The target is the protein NATD1 from Schistocerca: MLRRSARILARTVKPNASTTAIMQFSTDALEVSHDKSVKEFFITLGKERAVLQYDEDACGVVDLLHTEVPSIFQGKGVGRILAKAAFDYVHNNELKMKLTCDYLQKAIDSFPEYKKIVVN

The starting binder is a 120-residue nanobody: QVQLQESGGGLVQAGGSLRLSCAASGSTSRIFRYGWYRQAPGKQRELLASILGRSRTKYADSVKDRFTISRDNAKNTVYLQINSLKPEDTAVYYCNSGVSGSSGTSEEYWGQGTQVTVSS

Structure prediction before any mutation:
């Protein structure tokens, strides 16, 4: 069962706090979906969708292009969960990656073990 | 921050071909998408083709068998090859880019357009 790496980080406090449990999500419950046919990682939250788009070349380089997180989910770790899923995919498939996405240029600092697979 | 400059337009006889170029300058490392649009007098601007990353292309049905989008990343240039031109292809052709932002957002930039006129 290899799905543990896609669900590793819980960012949202469980509903035992005064925080807005009314957001009605926990990063523990978020599953990142990976659709290879459209080259996207995504999380669906009700009617909203957070997405990381990529492209692959014939030389085994994955270009991580753009991350779009709806404003209601910003600051809640959703972008980091998407980033980790994408980085894990590249690493686990023995690929290299380009970080065209500006958000990921910053996010990679939280995953220093993956810096060695980044190319220019 | 991104400037786009189209070139390659002009007068061409029906059945002819042109290659339009769009040179990007400025903060180009975060461009994740290019698009080509056209607008004829009195008509709405229409999307003709887009390229996401290096190779993920999409075309309007009206042009998919005659137009080809491509890019040269070393030159930060995107091209639109337009073949088998018809008088109804007469329009101003615009280049557009999507630029990935650090907060999971994007910005769009437009060129000033290049005129294509197809004579019968």
């Amino acid at each position: 069962m290899l799905r543990r790496s896609a669900r590793i980080l819980a960012r949202t406090v469980k509903p035992n706090a005064s925080t807005t449990a009314i957001m009605q999500f926990s990063t523990d419950a978020l599953e990142v979906s990976h659709d290879k046919s459209v080259k996207e990682f995504f999380i669906t939250l009700g009617k909203e969708r957070a997405v990381l788009q990529y492209d692959e070349d014939a030389c085994g380089v994955v270009d991580l292009l753009h991350t779009e997180v709806p404003s209601i989910f910003q600051g809640k770790g959703v972008g980091r969960i998407l980033a980790k899923a994408a980085f894990d995919y590249v690493h686990n498939n023995e690929l290299k990656m380009k970080l065209t996405c500006d958000y990921l240029q910053k996010a990679i600092d939280s995953f220093p073990e993956y810096k060695k697979i980044v190319v220019n | 921050q991104v400037q786009l400059q189209e070139s390659g337009g002009g007068l061409v006889q029906a059945g002819g071909s042109l290659r339009l170029s769009c040179a990007a300058s400025g903060s180009t490392s975060r461009i994740f998408r290019y698009g080509w649009y056209r607008q004829a007098p009195g008509k709405q601007r229409e999307l003709l083709a887009s390229i996401l990353g290096r190779s993920r292309t999409k075309y309007a049905d009206s042009v998919k068998d005659r137009f080809t989008i491509s890019r040269d990343n070393a030159k930060n240039t995107v091209y639109l090859q337009i073949n088998s031109l018809k008088p109804e292809d007469t329009a101003v052709y615009y280049c557009n880019s999507g630029v990935s932002g650090s907060s999971g957002t994007s910005e769009e930039y437009w060129g000033q357009g290049t005129q294509v006129t197809v004579s019968s």

Residues are numbered sequentially along each chain, not by an antibody scheme. The site on the target centers on strands carrying Lys39 and Glu40, Gln53 to Asp57, and Asp63 to Glu68. Beside them lie a loop with Thr100 and Cys101 and a helix with Asp102, Tyr103, Gln105 and Lys106. The nanobody reaches this surface with all three CDR loops.

Each design mutates the parent, meaning the best design so far, and is compared with it. All structures and binding effects here are computed, not measured, and may be mistaken.

What is the verdict on Arg54Tyr? The binder's Arg54, in CDR2, makes a backbone hydrogen bond to the target's Asp55 and sits near the like-charged Lys98.

Result: strongly beneficial, by prediction. Tyr54 keeps the backbone bond, packs against the target's Asp55, Glu56, Asp57 and Asp63, and hydrogen bonds to Asp63. The binder's Arg56 gains a salt bridge to Glu40, while its Gly104 loses a backbone bond to Val69. The ring probably fits this acidic patch well and avoids repulsion from Lys98. This design becomes the parent.

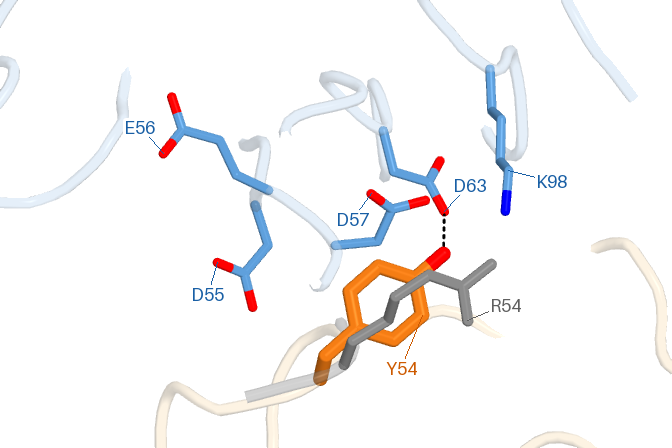
Arg54Tyr beside the target's Asp55, Glu56, Asp57, Asp63 and Lys98, with the old side chain gray, the new one orange and target residues blue. The close-ups each come from a single predicted structure, whose polar contacts are dashed; only those that persist from model to model count as bonds in the text.

Is Ser106Lys expected to enhance affinity, reduce it or leave it alone? The binder's Ser106, in CDR3, only grazes the target's His66.

Result: predicted to reduce affinity. Lysine grazes His66 just as serine does, so the contacts do not explain the drop. The parent stays.

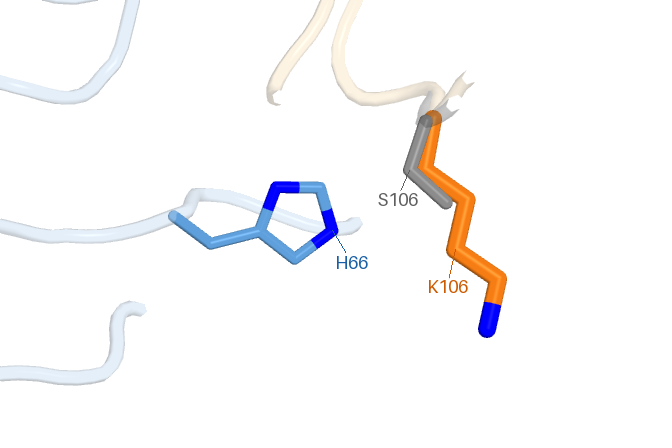
Ser106Lys with the target's His66.

Would Ser100Gln bind better or worse than the parent? The binder's Ser100, in CDR3, rests against the target's His66 and hydrogen bonds to it.

Result: much worse in the model. Glutamine keeps both interactions, adds packing on Cys101 and bonds to the backbone of Thr67. However, the binder's Ser102 loses its backbone hydrogen bond to the target's Asp102. The longer side chain may displace the loop, costing more than its new contacts return.

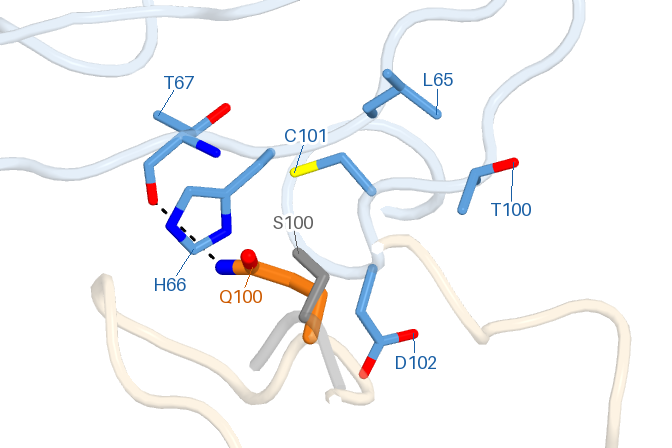
Ser100Gln among the target's His66, Thr67, Cys101 and Asp102.

Which way does Leu52Val move binding, if at all? The binder's Leu52, in CDR2, packs against the target's Gln53 and Leu65.

Result: no clear predicted change. The shorter valine only brushes Gln53, Asp55 and Leu65, and the binder's Gly104 regains its backbone bond to Val69. Either leucine's packing is worth little or the restored bond offsets its loss. The parent keeps leucine.

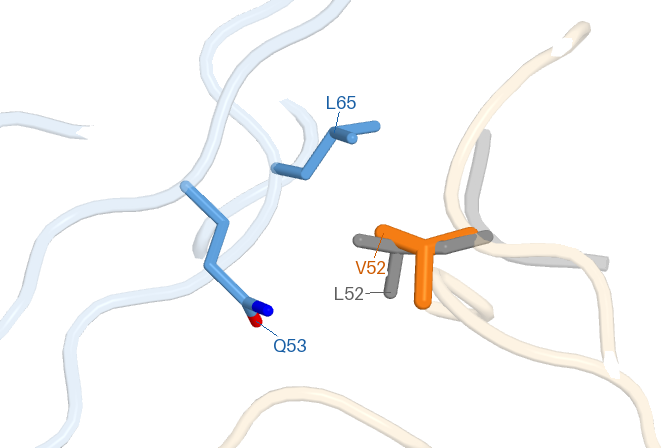
Leu52Val next to the target's Gln53 and Leu65.

What is the verdict on Ser100Val? This replaces the serine that bonds to the target's His66 with a branched, nonpolar residue.

Result: predicted to be strongly detrimental. The model finds no reliable placement for this binder, so there are no contacts to interpret. Valine lacks the hydroxyl, but glutamine fares badly even with the His66 bond intact, so added bulk is a plausible shared problem.

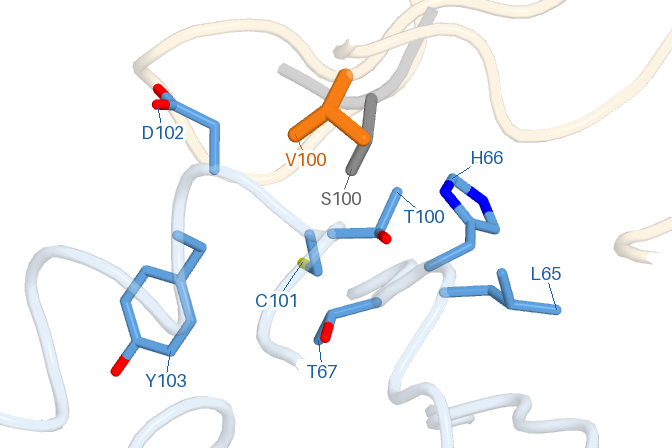
Ser100Val with the target's His66, Thr67, Cys101 and Asp102.

How does Ser106Asn classify: enhancing, reducing or neutral? Here the serine at the fringe of the target's His66 becomes an uncharged amide.

Result: affinity-reducing, as computed. Asparagine still hardly meets His66, but the binder's Ser102 and Ser103 lose backbone bonds to the target's Asp102 and Gln74, respectively. Since lysine also scores below serine, this position may matter through the shape of CDR3.

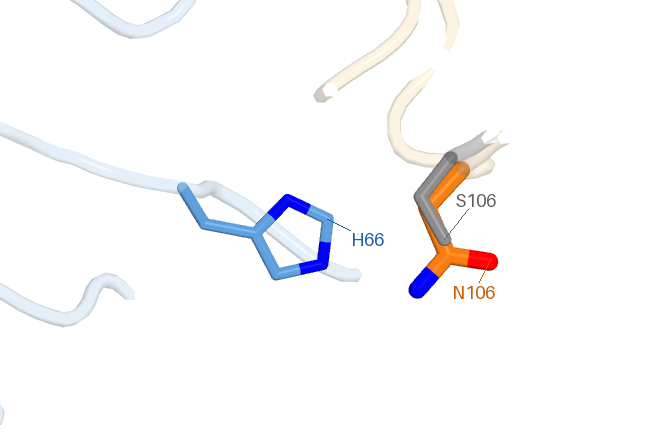
Ser106Asn near the target's His66.

Would Tyr54Phe do better or worse than the parent? The binder's Tyr54 lies against the target's Asp55, Glu56, Asp57 and Asp63, and hydrogen bonds to Asp63. The mutation removes only its hydroxyl.

Result: predicted to bind worse. Phenylalanine retains the backbone bond to Asp55 but packs only on Asp57, and the Asp63 bond is gone. The hydroxyl seems to anchor the ring among the carboxylates, so tyrosine stays.

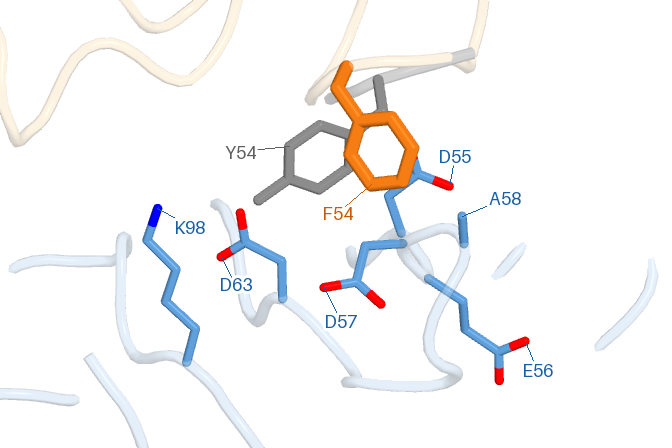
Tyr54Phe beside the target's Asp55, Glu56, Asp57 and Asp63.

In which direction does Ser100Asp shift binding? The serine bonded to the target's His66 gives way to a short acidic side chain.

Result: sharply downward in the prediction. Aspartate keeps its hold on His66, packs on Cys101 and bonds to the backbone of the target's Asp102. As with glutamine, the binder's Ser102 loses its own bond to Asp102. The nearby like charge may hurt, but the simplest inference covering glutamine, valine and aspartate is that the spot has room only for something as small as serine.

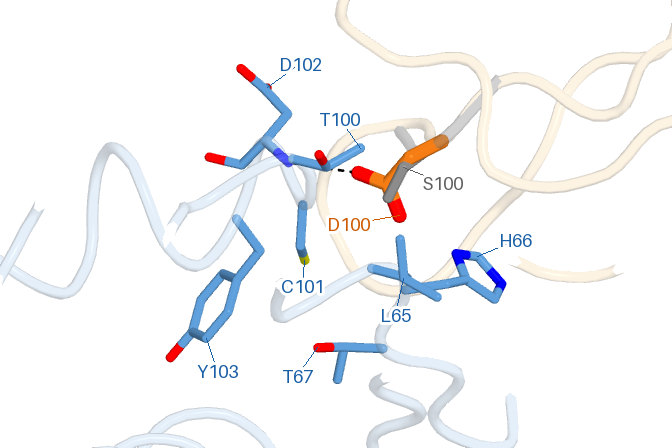
Ser100Asp among the target's His66, Cys101 and Asp102.

What is the verdict on Leu52Ile? The leucine lying against the target's Gln53 and Leu65 keeps its size but branches closer to the backbone.

Result: neutral, by prediction. Like valine, isoleucine touches Gln53, Asp55 and Leu65 only lightly, and the binder's Gly104 recovers its bond to Val69. The position appears tolerant of aliphatic side chains, and the parent is unchanged.

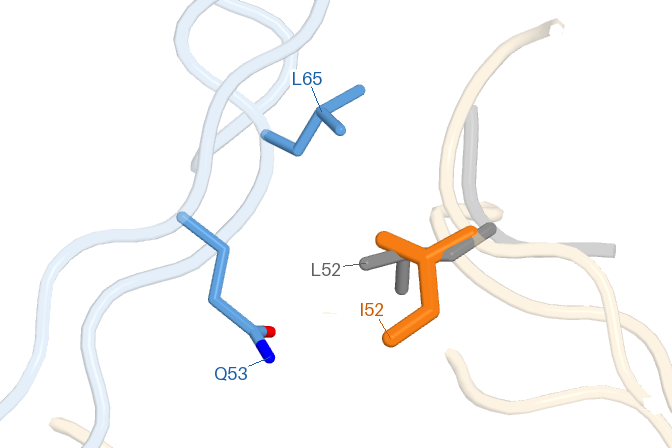
Leu52Ile next to the target's Gln53 and Leu65.

Does Arg30Phe count as enhancing, reducing or neutral? The binder's Arg30, in CDR1, packs on the target's Asp102 and Gln105, forms a salt bridge with Asp102 and bonds to the backbone of Leu99.

Result: expected to reduce affinity. Phenylalanine preserves the packing but makes neither polar interaction. The binder's Ser102 also loses its bond to Asp102, though Gly104 regains the one to Val69. Arginine's charged, hydrogen-donating tip probably supplies what bulk alone cannot.

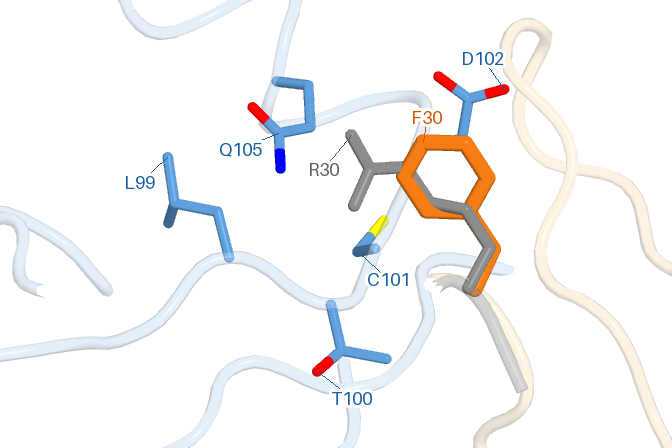
Arg30Phe with the target's Leu99, Asp102 and Gln105.

Would Phe32Leu bind better or worse than the parent? The binder's Phe32, in CDR1, packs against the target's Leu65 and His66.

Result: far worse, as modelled. No trustworthy bound arrangement emerges. Leucine is hydrophobic too, which suggests that the ring's size or flat face is what suits this surface.

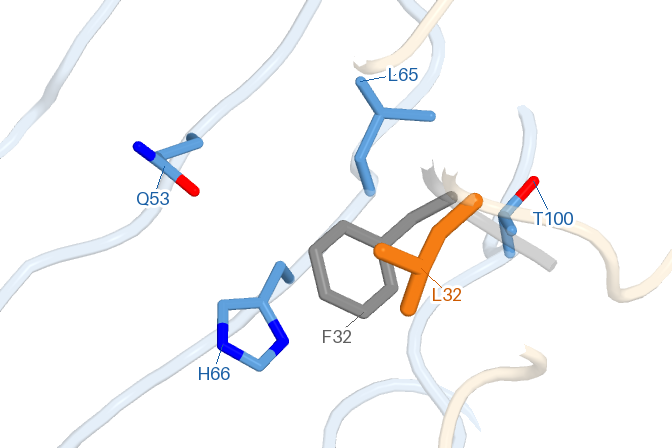
Phe32Leu near the target's Leu65 and His66.

Which way does Phe32Ile take binding? The ring over the target's Leu65 and His66 now becomes a beta-branched aliphatic side chain.

Result: steeply downward, by prediction. Again the model cannot place the binder with confidence. Two differently shaped aliphatic residues give the same outcome, strengthening the inference that an aromatic ring is needed.

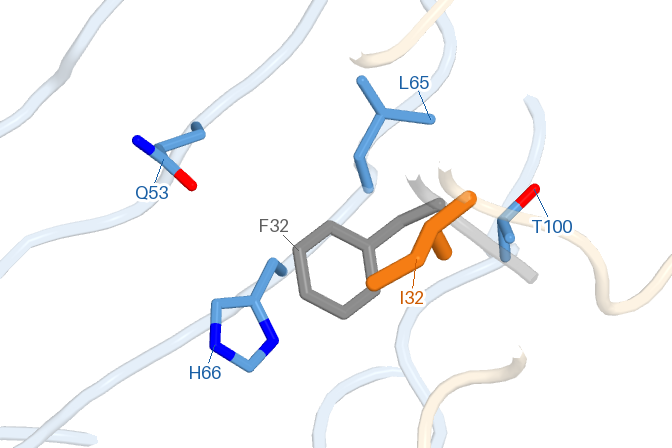
Phe32Ile near the target's Leu65 and His66.

What is the verdict on Gly104Thr? The binder's Gly104, in CDR3, skims the target's His66, Thr67, Glu68, Val69 and Gln74.

Result: predicted to be beneficial. Threonine packs against the target's Thr67, Val69 and Tyr103 and makes a backbone-to-backbone bond with Val69, while the binder's Ser103 loses its bond to Gln74. That Val69 bond also appears in designs that do not improve, so the likelier source of the gain is a side chain filling space that glycine leaves empty. The new parent carries Tyr54 and Thr104.

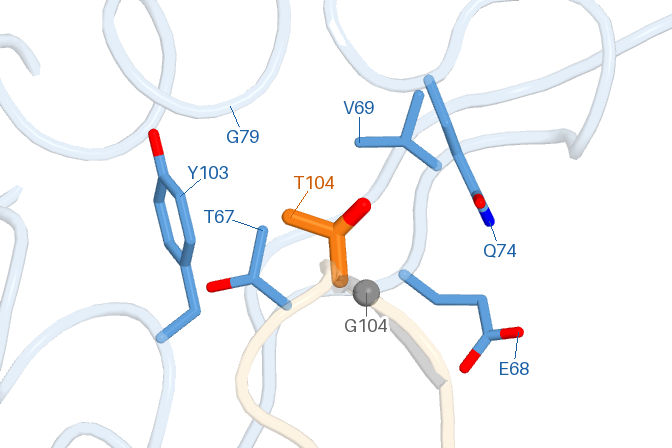
Gly104Thr among the target's Thr67, Val69, Gln74 and Tyr103.

Is Ser102Pro enhancing, reducing or neutral? The binder's Ser102, in CDR3, makes a backbone hydrogen bond to the target's Asp102 and packs on Lys106.

Result: affinity-reducing in the model. Proline makes only glancing contact with either residue, and the binder's Ser100 loses both its bond and its packing with His66. Proline has no backbone NH to donate and restricts the chain, which probably pulls this stretch out of position.

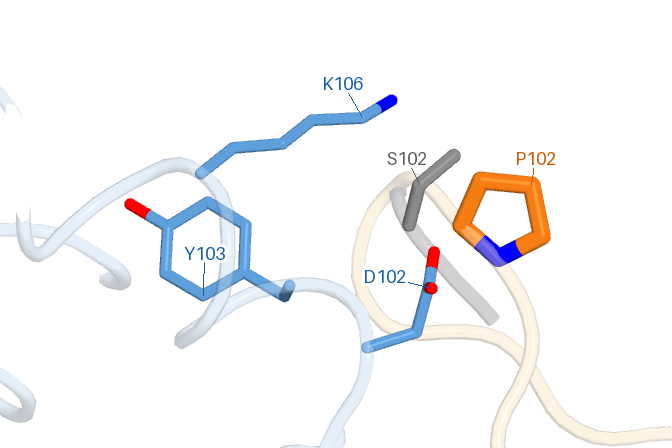
Ser102Pro beside the target's Asp102, Tyr103 and Lys106.

Would Gly101Leu fare better or worse than the parent? The binder's Gly101, in CDR3, lightly touches the target's His66, Asp102 and Tyr103.

Result: predicted to bind worse. Leucine merely brushes Asp102, Tyr103 and Lys106. The binder's Ser103 gains a backbone bond to Val69 and packing on Val69 and Tyr103, but its Arg30, Ser100 and Ser102 each lose an interaction with the target's Asp102. The loop seems to rearrange around a side chain that finds no pocket, and glycine stays.

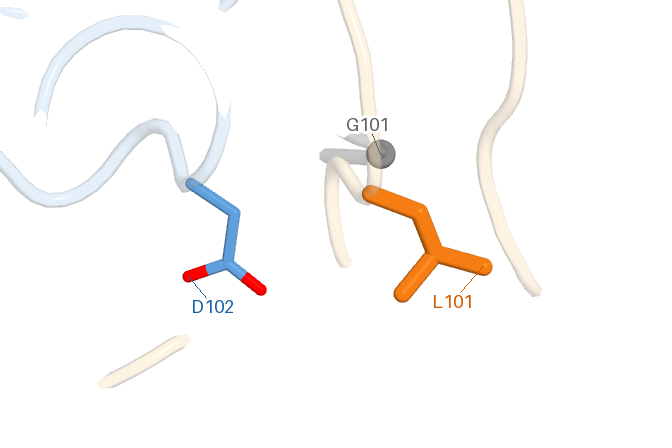
Gly101Leu with the target's Asp102.

In which direction does Ser55Ala move binding? The binder's Ser55, in CDR2, hydrogen bonds to the target's Asp55 through both its backbone and its side chain.

Result: downward, as computed. Alanine keeps only the backbone bond. The loss most likely reflects the missing hydroxyl, a good partner for a carboxylate.

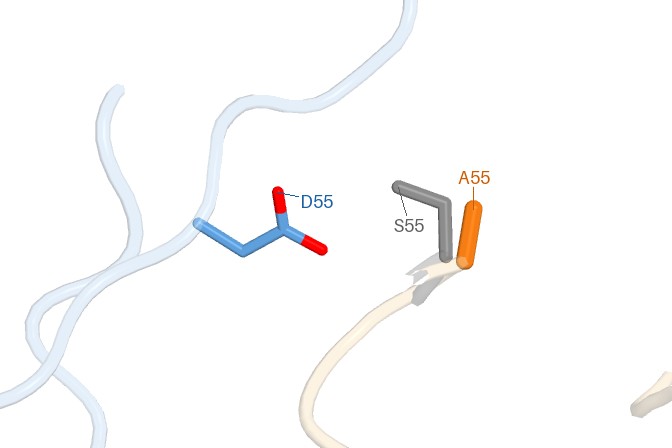
Ser55Ala with the target's Asp55.

What is the verdict on Thr104Tyr? The binder's Thr104 packs against the target's Thr67, Val69 and Tyr103 and shares a backbone bond with Val69.

Result: beneficial, by prediction. Tyrosine keeps that packing and extends it to Gln74 and Gly79, although the Val69 bond is no longer seen. The progression from glycine through threonine to tyrosine suggests that covering this surface matters more than that bond. The mutation is kept.

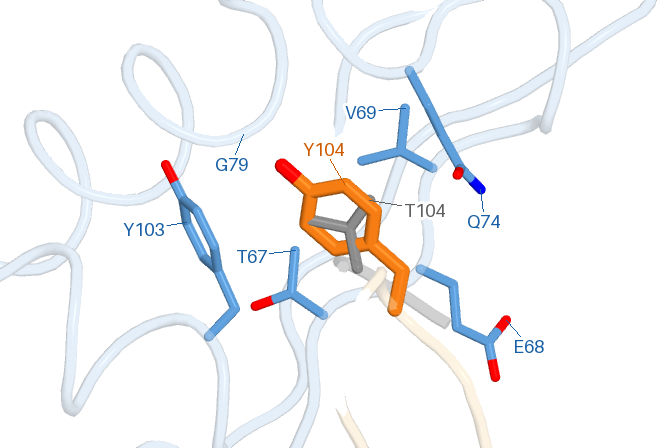
Thr104Tyr among the target's Thr67, Val69, Gln74, Gly79 and Tyr103.

The best design overall is Arg54Tyr+Gly104Tyr, predicted to bind far better than the start and modelled with a confident interface: QVQLQESGGGLVQAGGSLRLSCAASGSTSRIFRYGWYRQAPGKQRELLASILGYSRTKYADSVKDRFTISRDNAKNTVYLQINSLKPEDTAVYYCNSGVSGSSYTSEEYWGQGTQVTVSS

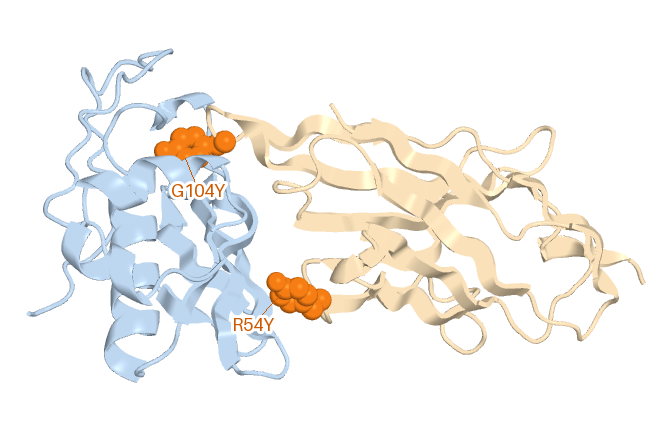
The final complex, with the target pale blue, the binder pale orange and the mutated side chains, Tyr54 and Tyr104, as orange spheres.

For this target, the predictions favor three well-placed aromatic residues on the binder. Phe32 covers the target's Leu65 and His66, Tyr54 lies on the acidic strands with its hydroxyl bonded to Asp63, and Tyr104 fills the space by Thr67, Val69, Gln74, Gly79 and Tyr103. Polar residues support them: the binder's Arg30 meets the target's Asp102 and nearby backbone, and its Ser55 bonds to Asp55. The binder's Arg56 pairs with Glu40, though it is never varied. Position 52 accepts leucine, valine or isoleucine about equally.

The predictions also favor keeping the binder's Ser100, Gly101 and Ser102 small, so that CDR3 can sit close to the target's His66 and Asp102, and leaving serine at 106. They weigh most heavily against larger residues at 100, aliphatic ones at 32 and arginine at 54. Milder penalties come from removing the hydroxyl at 54 or 55, or from placing phenylalanine at 30, leucine at 101 or proline at 102.